# A nanobody against exodeoxyribonuclease 7 small subunit

The target was exodeoxyribonuclease 7 small subunit from Planctomycetota.

Target sequence: MAKKPASTDSNPAAELSSDPSIARLGYEDAIRELEHLVESIERGDVGLEASLAAYKKGEQLLRHCKGLLDRAELTVREMSLAEAEQSAG

Starting nanobody, numbered sequentially along the chain: QVQLQESGGGLVQAGGSLRLSCAASGNLDDYSFLGWYRQAPGKEREFVAGIQFTVPVDADSVKGRFTISRDNAKNTVYLQMNSLKPEDTAVYYCAASLKSERPLYWGQGTQVTVSS

Computed backbone of the complex, before any changes:
């Protein structure tokens, strides 16, 4: 990442697109990749450099998953608020 | 009894591209790791890129320039090397680990030389 994304401070959805190979993953696929990387790290057979590369990618996948969950939660809350205001009106 | 055979090394000009291949014995799904390391003269062997189970990972020094992929039908892993620099000059080794065992197995290595 050449610069700190302003989207981390203002819009979590923009953070989800920072790495195209990760940004296109749905939640289940991202969790599956994360689980595979954790297993690889736990095996310890590839050495420190490869394990560090796996850890860094796992961190990106975890941030992606958290962003997807935050976006889904926000969408549900906004829909519920909009429905409540329409009923009151 | 893991057998790994590298090919595709050679001499290439800076800025050029080269594709390395590693044919592995058995089925690629038997491996927990398939990937590439390199060793320049007088330096320690270093990680380049690998597929850890199903997930490709790469070292920061090659990120954006090298792409790892696999062809299950041919039991072959590829390293596409673009935007090559003289610093990429090294012997490149295919390495693999089986899901059933821990030790890495190594190929014989293939020389990549990047000239100015």
């Amino acid at each position: 990442m050449a610069k700190k994304p302003a989207s981390t401070d203002s819009n979590p959805a923009a953070e989800l697109s920072s790495d195209p190979s990760i940004a296109r993953l749905g939640y289940e696929d991202a969790i599956r990749e994360l689980e595979h990387l954790v297993e690889s790290i736990e095996r310890g057979d590839v050495g420190l450099e490869a394990s560090l590369a796996a850890y860094k990618k796992g961190e990106q996948l975890l941030r992606h998953c958290k962003g997807l969950l935050d976006r889904a939660e926000l969408t549900v809350r906004e829909m519920s608020l909009a429905e409540a205001e329409q009923s009151a009106g | 009894q893991v057998q790994l055979q590298e090919s595709g090394g050679g001499l290439v000009q800076a800025g050029g591209s080269l594709r390395l291949s590693c044919a592995a014995s058995g089925n690629l799904d038997d491996y927990s790791f398939l990937g590439w390391y390199r060793q320049a003269p007088g330096k320690e062997r270093e990680f380049v890129a690998g597929i850890q189970f199903t997930v490709p990972v790469d070292a920061d020094s090659v990120k954006g320039r090298f792409t790892i992929s696999r062809d299950n039908a041919k039991n072959t892993v590829y390293l596409q090397m673009n935007s090559l620099k003289p610093e990429d000059t090294a012997v490149y080794y295919c390495a693999a680990s089986l899901k059933s065992e821990r030790p890495l197995y190594w190929g014989q290595g293939t020389q990549v030389t990047v000239s100015s």

Every structure and binding outcome here was computed rather than measured.

## CDR2 and CDR3 around target H36 and R43

Trial 1 paired F53→N in CDR2 with S97→T in CDR3, which together appeared to disfavor predicted binding. The phenylalanine had lain against target H36, E39, S40 and R43, whereas the smaller asparagine reached only H36 and E39, hydrogen-bonding to both. Binder S97 had hydrogen-bonded to target R43 and D45, but threonine engaged only D45. With three neighboring contacts also gone, a looser fit was a plausible cause.

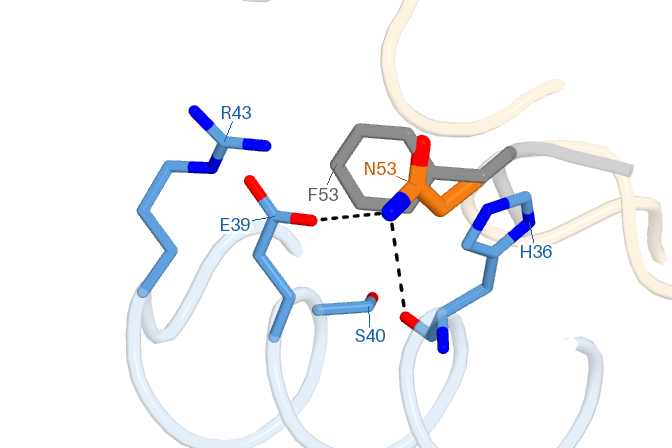
F53→N beside target H36, E39, S40 and R43, with the old side chain gray, the new one orange and target residues blue. Dashes in these pictures mark polar contacts in a single prediction; the text goes by what most predictions agree on, which may be fewer bonds.

Trial 2 made F53→W and D58→S in CDR2, plus S97→D. As a result, predicted affinity fell sharply. Binder D58 had only grazed target A53, while aspartate at 97 might have been repelled by target D45. The variant could not be placed reliably, so this remained conjecture.

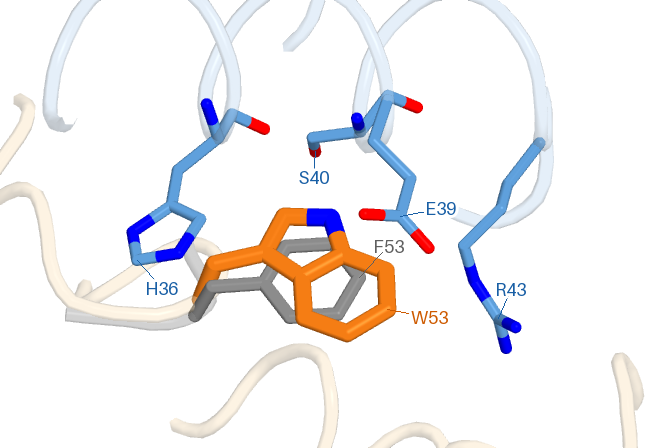
F53→W, overlaid on the earlier pose, with target H36, E39, S40 and R43.

Trial 3 combined S32→N in CDR1 with F53→R and T54→P in CDR2. Upon these swaps, the complex was predicted to form far less readily. Binder S32 had hydrogen-bonded to target R43, and T54 to target H36. Proline lacks threonine's hydroxyl, and arginine could have repelled R43, but no dependable pose emerged to test either idea.

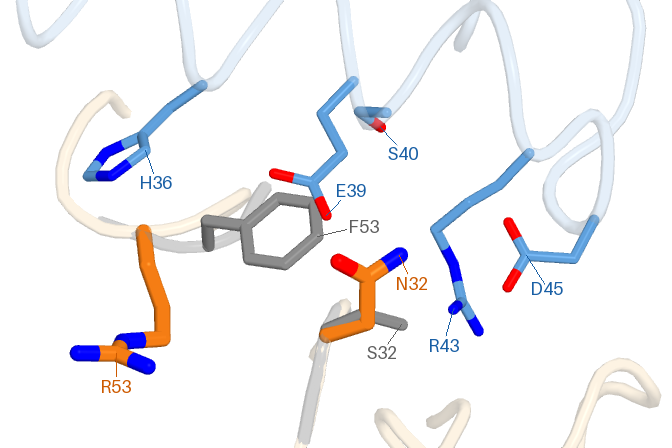
F53→R and S32→N, overlaid on the earlier pose, with target H36, E39, S40, R43 and D45.

Trial 4 brought Q52→M in CDR2, F53→W, and E101→I in CDR3. Once they were introduced, the modelled interaction strengthened. Glutamine had hydrogen-bonded to target S40 and the A50 backbone, while methionine nestled against L37, S40, A50 and A54, a mostly nonpolar patch that probably suited it.

Tryptophan covered only target H36 and E39, isoleucine gave up a backbone hydrogen bond to R43, and binder T54 lost its bond to H36. Methionine was thus the likeliest contributor, though it was never tested alone. All three swaps entered the parent sequence, the design on which subsequent trials were built.

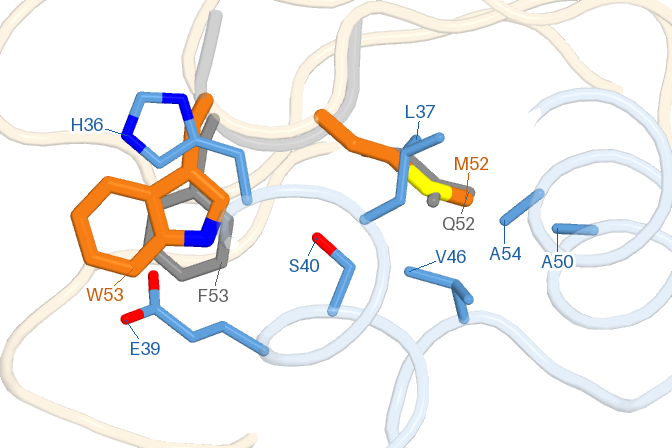
Q52→M and F53→W with target H36, L37, E39, S40, V46, A50 and A54.

## The target loop at D45 and V46

Trial 5 made F33→V in CDR1 and L98→A in CDR3. Taken as a pair, they appeared to disfavor predicted binding strongly, leaving no credible pose. Binder F33 had rested on target V46, which a short valine might not reach. Binder L98 had bonded to target R43 through its backbone, which alanine could also supply.

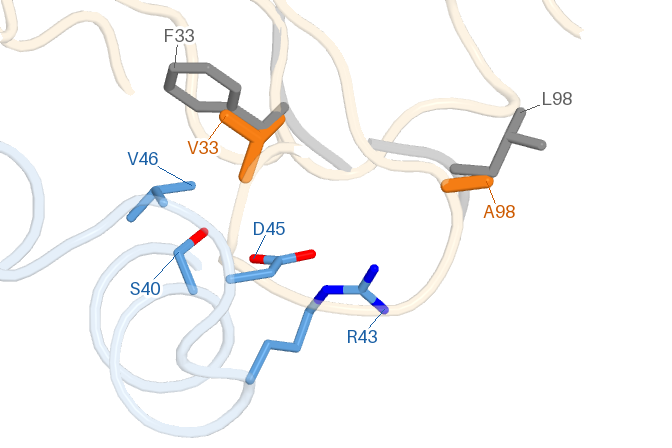
F33→V and L98→A, overlaid on the earlier pose, with target S40, R43, D45 and V46.

Trial 6 joined F33→T to L104→Y in CDR3. Predicted affinity dropped steeply as a result, and the binder's position became uncertain. Its L104 had only brushed target D45 and V46. This trial and the previous one both removed the ring at 33, suggesting that it mattered for covering V46.

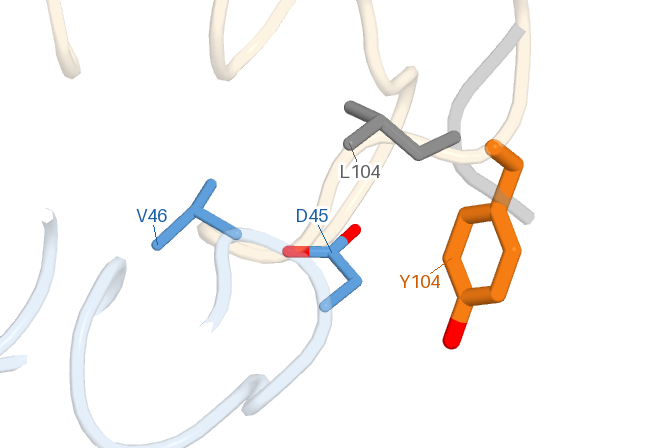
L104→Y, overlaid on the earlier pose, with target D45 and V46.

## The target helices and the flank of R43

Trial 7 introduced V57→A and D58→N in CDR2. With these swaps, the modelled complex formed much less readily. Binder V57 had leaned on target A53 and K57, and alanine offered less nonpolar surface, while asparagine removed a charge at the interface's edge. Without a trustworthy structure, the cause stayed open.

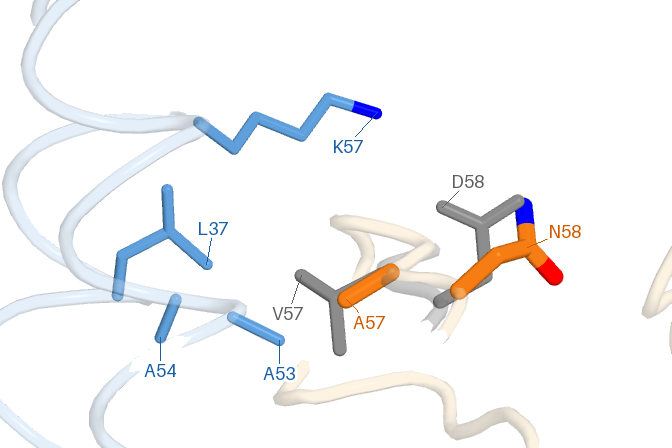
V57→A and D58→N, overlaid on the earlier pose, with target L37, A53, A54 and K57.

Trial 8 tested W53→N and T54→N. Once both were in place, the predicted interaction persisted about unaltered, and the parent sequence was kept. Tryptophan had covered target H36 and E39, whereas N53 touched and hydrogen-bonded to H36, perhaps compensating for the ring. Binder position 54 went from a faint touch on H36 to no stable contact. An aromatic residue at 53 therefore seemed dispensable in this setting.

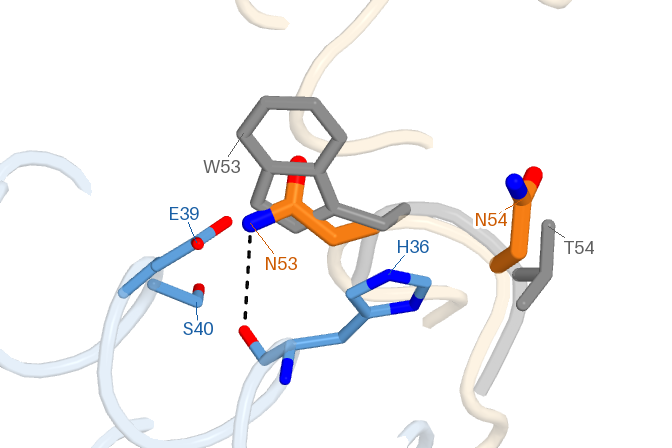
W53→N and T54→N with target H36, E39 and S40.

Trial 9 combined S32→D, T54→S and I101→W. As a set, they appeared highly unfavorable for predicted binding. Binder S32 had touched and hydrogen-bonded to target R43, while the other two made only marginal contacts. Aspartate might have been expected to pair with arginine, but no reliable pose resulted, and the contacts did not explain the loss.

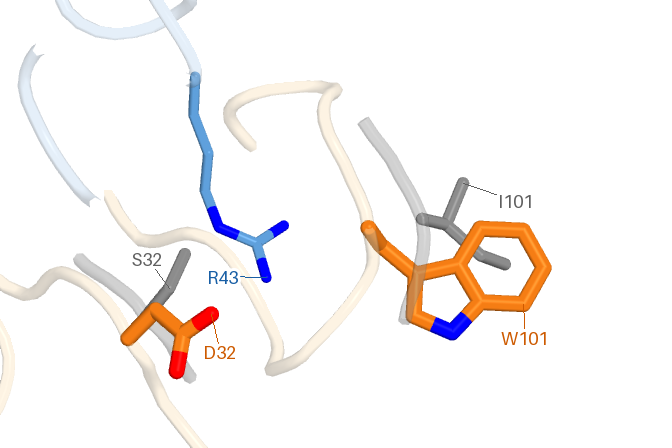
S32→D and I101→W with target R43.

Trial 10 made V57→Q and I101→T, and computed affinity decreased greatly, with no convincing placement. Both swaps replaced nonpolar side chains with polar ones. Since binder I101 had scarcely met target R43, losing valine's fit against target A53 and K57 seemed the likelier problem.

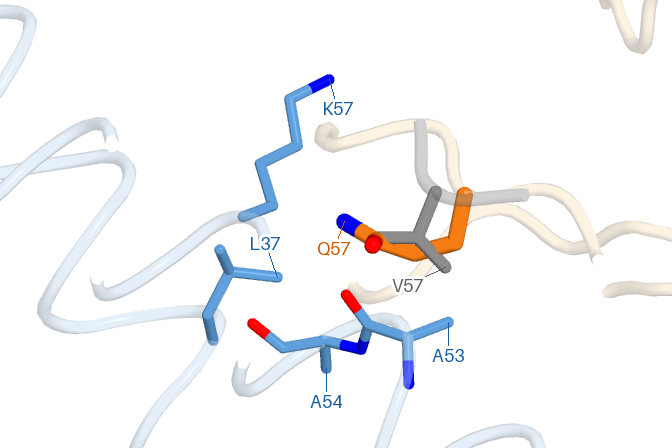
V57→Q with target L37, A53, A54 and K57.

Trial 11 changed CDR2 through V55→H, P56→H and D58→W. Upon these swaps, the complex was predicted to form far less readily and had no dependable geometry. Binder V55 had fitted against target E33, L37 and K57, and the P56 backbone had hydrogen-bonded to K57. The larger side chains may have crowded the helices, and removing proline may have loosened the loop.

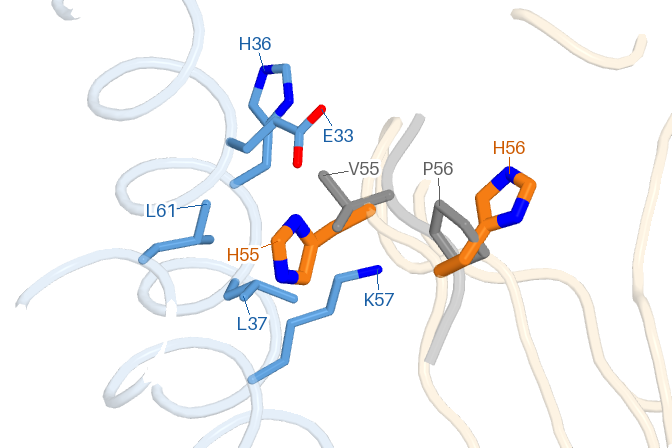
V55→H and P56→H, overlaid on the earlier pose, with target E33, H36, L37, K57 and L61.

Trial 12 brought together V57→G, L98→I and L104→Y. Once they were introduced, the modelled interaction weakened drastically, and the pose was unresolved. Glycine removed the side chain that had met target A53 and K57, while the CDR3 swaps altered residues beside target R43, D45 and V46. All three replacements of binder V57 had fared badly, although each came with other swaps.

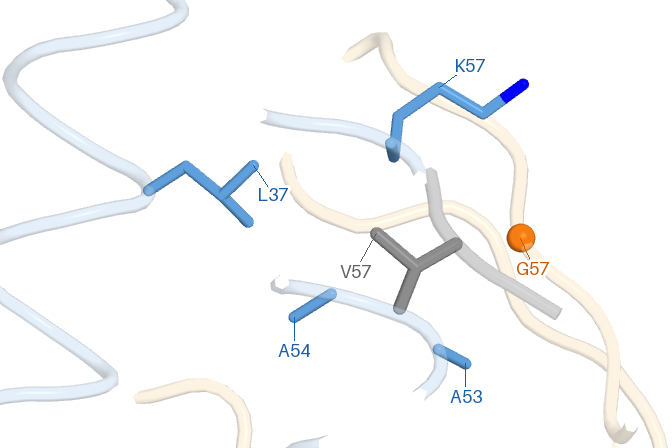
V57→G with target L37, A53, A54 and K57.

## CDR2 beside target L37 and the CDR3 edge

Trial 13 paired W53→Y with V55→T, which together appeared to favor predicted binding. Tyrosine kept tryptophan's contacts with target H36 and E39. Threonine, shaped much like valine, preserved the fit against target E33, L37 and K57 while adding a hydrogen bond to H36. Binder R102 also settled against target R43. The added bond was a plausible source of the gain, though neither swap was isolated. Both were carried into the parent sequence.

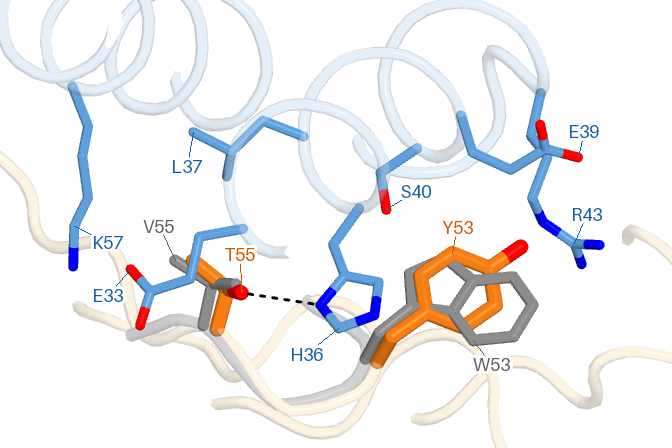
V55→T and W53→Y with target E33, H36, L37, E39, S40, R43 and K57.

Trial 14 made M52→Y, T54→L and T55→V, and predicted affinity decreased sharply as a result. Tyrosine at 52 still reached methionine's patch, but leucine met target L25 and D29, and valine exchanged L37 and H36 for I22. Binder Y53 left target E39 and gained R32 and E33, while binder P56 lost its bond to target K57. The loop seemed to have shifted, perhaps to accommodate the added bulk, and its new contacts did not compensate.

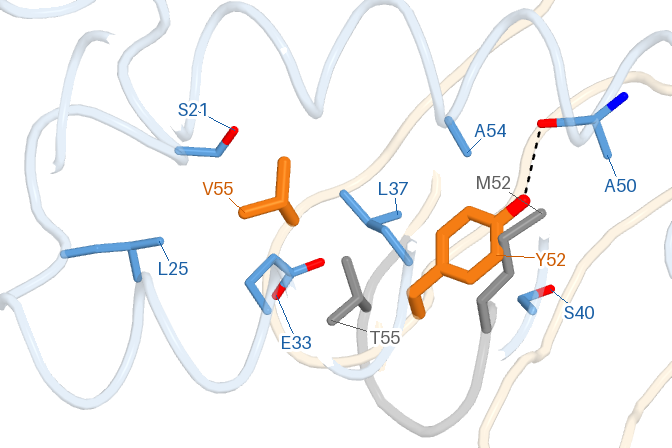
M52→Y and T55→V with target S21, L25, E33, L37, S40, A50 and A54.

Trial 15 introduced R102→K and L104→I in CDR3. With these swaps, the modelled complex formed about as readily, and the parent sequence stayed. Binder R102 had lain against target R43 despite their like charges, and L104 against D45. Both replacements merely skimmed D45, so reduced repulsion may have offset the lost packing.

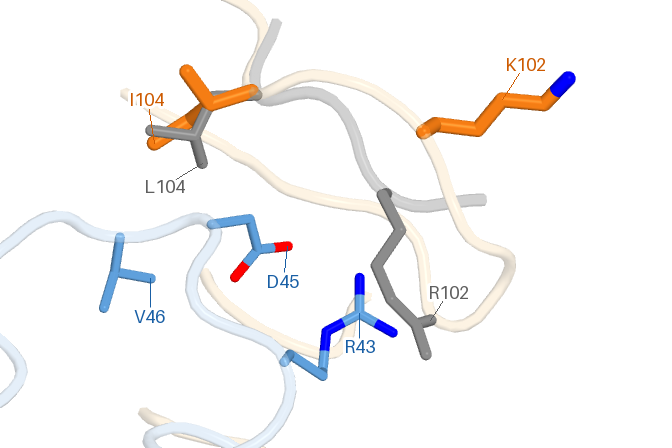
R102→K and L104→I with target R43, D45 and V46.

Trial 16 combined M52→F with T55→V. Once both were introduced, the predicted interaction weakened greatly. Phenylalanine retained methionine's partners and added target V46, and binder Y53 gained a hydrogen bond to target E39, but valine lost threonine's bond to H36. That loss or a rigid ring at 52 may have been costly, though the contacts did not explain so large a drop.

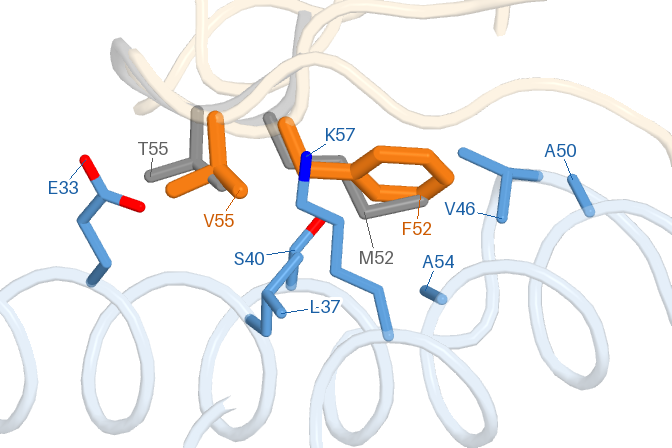
M52→F and T55→V with target E33, L37, S40, V46, A50, A54 and K57.

Trial 17 made Y53→R, T55→V and L98→P. Taken together, they appeared to disfavor predicted binding heavily, and no reliable pose was found. The swaps removed the ring beside target H36 and E39 and the hydroxyl at binder position 55. Proline, lacking a backbone NH, might also have distorted CDR3 beside target R43.

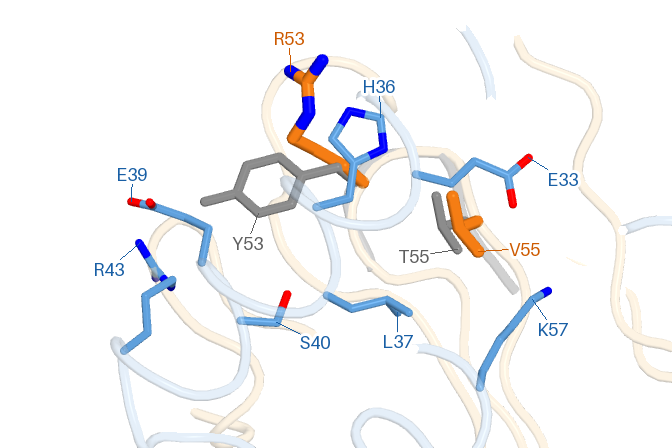
T55→V and Y53→R, overlaid on the earlier pose, with target E33, H36, L37, E39, S40, R43 and K57.

## What the target wanted from a binder

The best design came from trial 13 and differed from the start by Q52→M, F53→Y, V55→T and E101→I. It was predicted to bind better than the starting nanobody, with moderate confidence in its interface.

Final sequence: QVQLQESGGGLVQAGGSLRLSCAASGNLDDYSFLGWYRQAPGKEREFVAGIMYTTPVDADSVKGRFTISRDNAKNTVYLQMNSLKPEDTAVYYCAASLKSIRPLYWGQGTQVTVSS

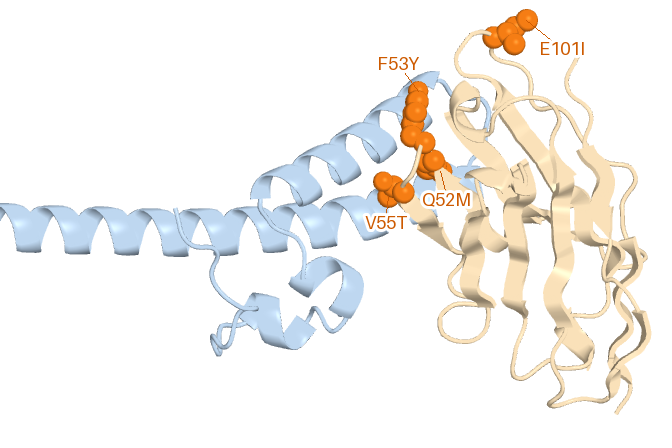
The whole final complex, with the target pale blue, the binder pale orange and side chains that differ from the start as orange spheres.

In the binder's CDR2, the predictions favored flexible, nonpolar M52 against target L37, S40, A50 and A54, and compact T55, which combined packing with a hydrogen bond to target H36. Tyrosine served at 53, although tryptophan and asparagine performed comparably to each other in an earlier setting. They also favored retaining binder V57, finally beside target A54, and F33 over target V46.

Around target R43, the favored design kept hydrogen bonds from binder S32, S97 and the CDR3 backbone, while 102 and 104 tolerated conservative swaps. Its framework also contributed, with Y37 bonding to the target V46 backbone, F47 against target E49, A50 and A53, and D60 forming a salt bridge with target K56.

The predictions argued against small residues at binder position 33, rings at 52, arginine at 53, returning 55 to valine and replacing V57. Each of these came bundled with other swaps, so the cautions remained inferences.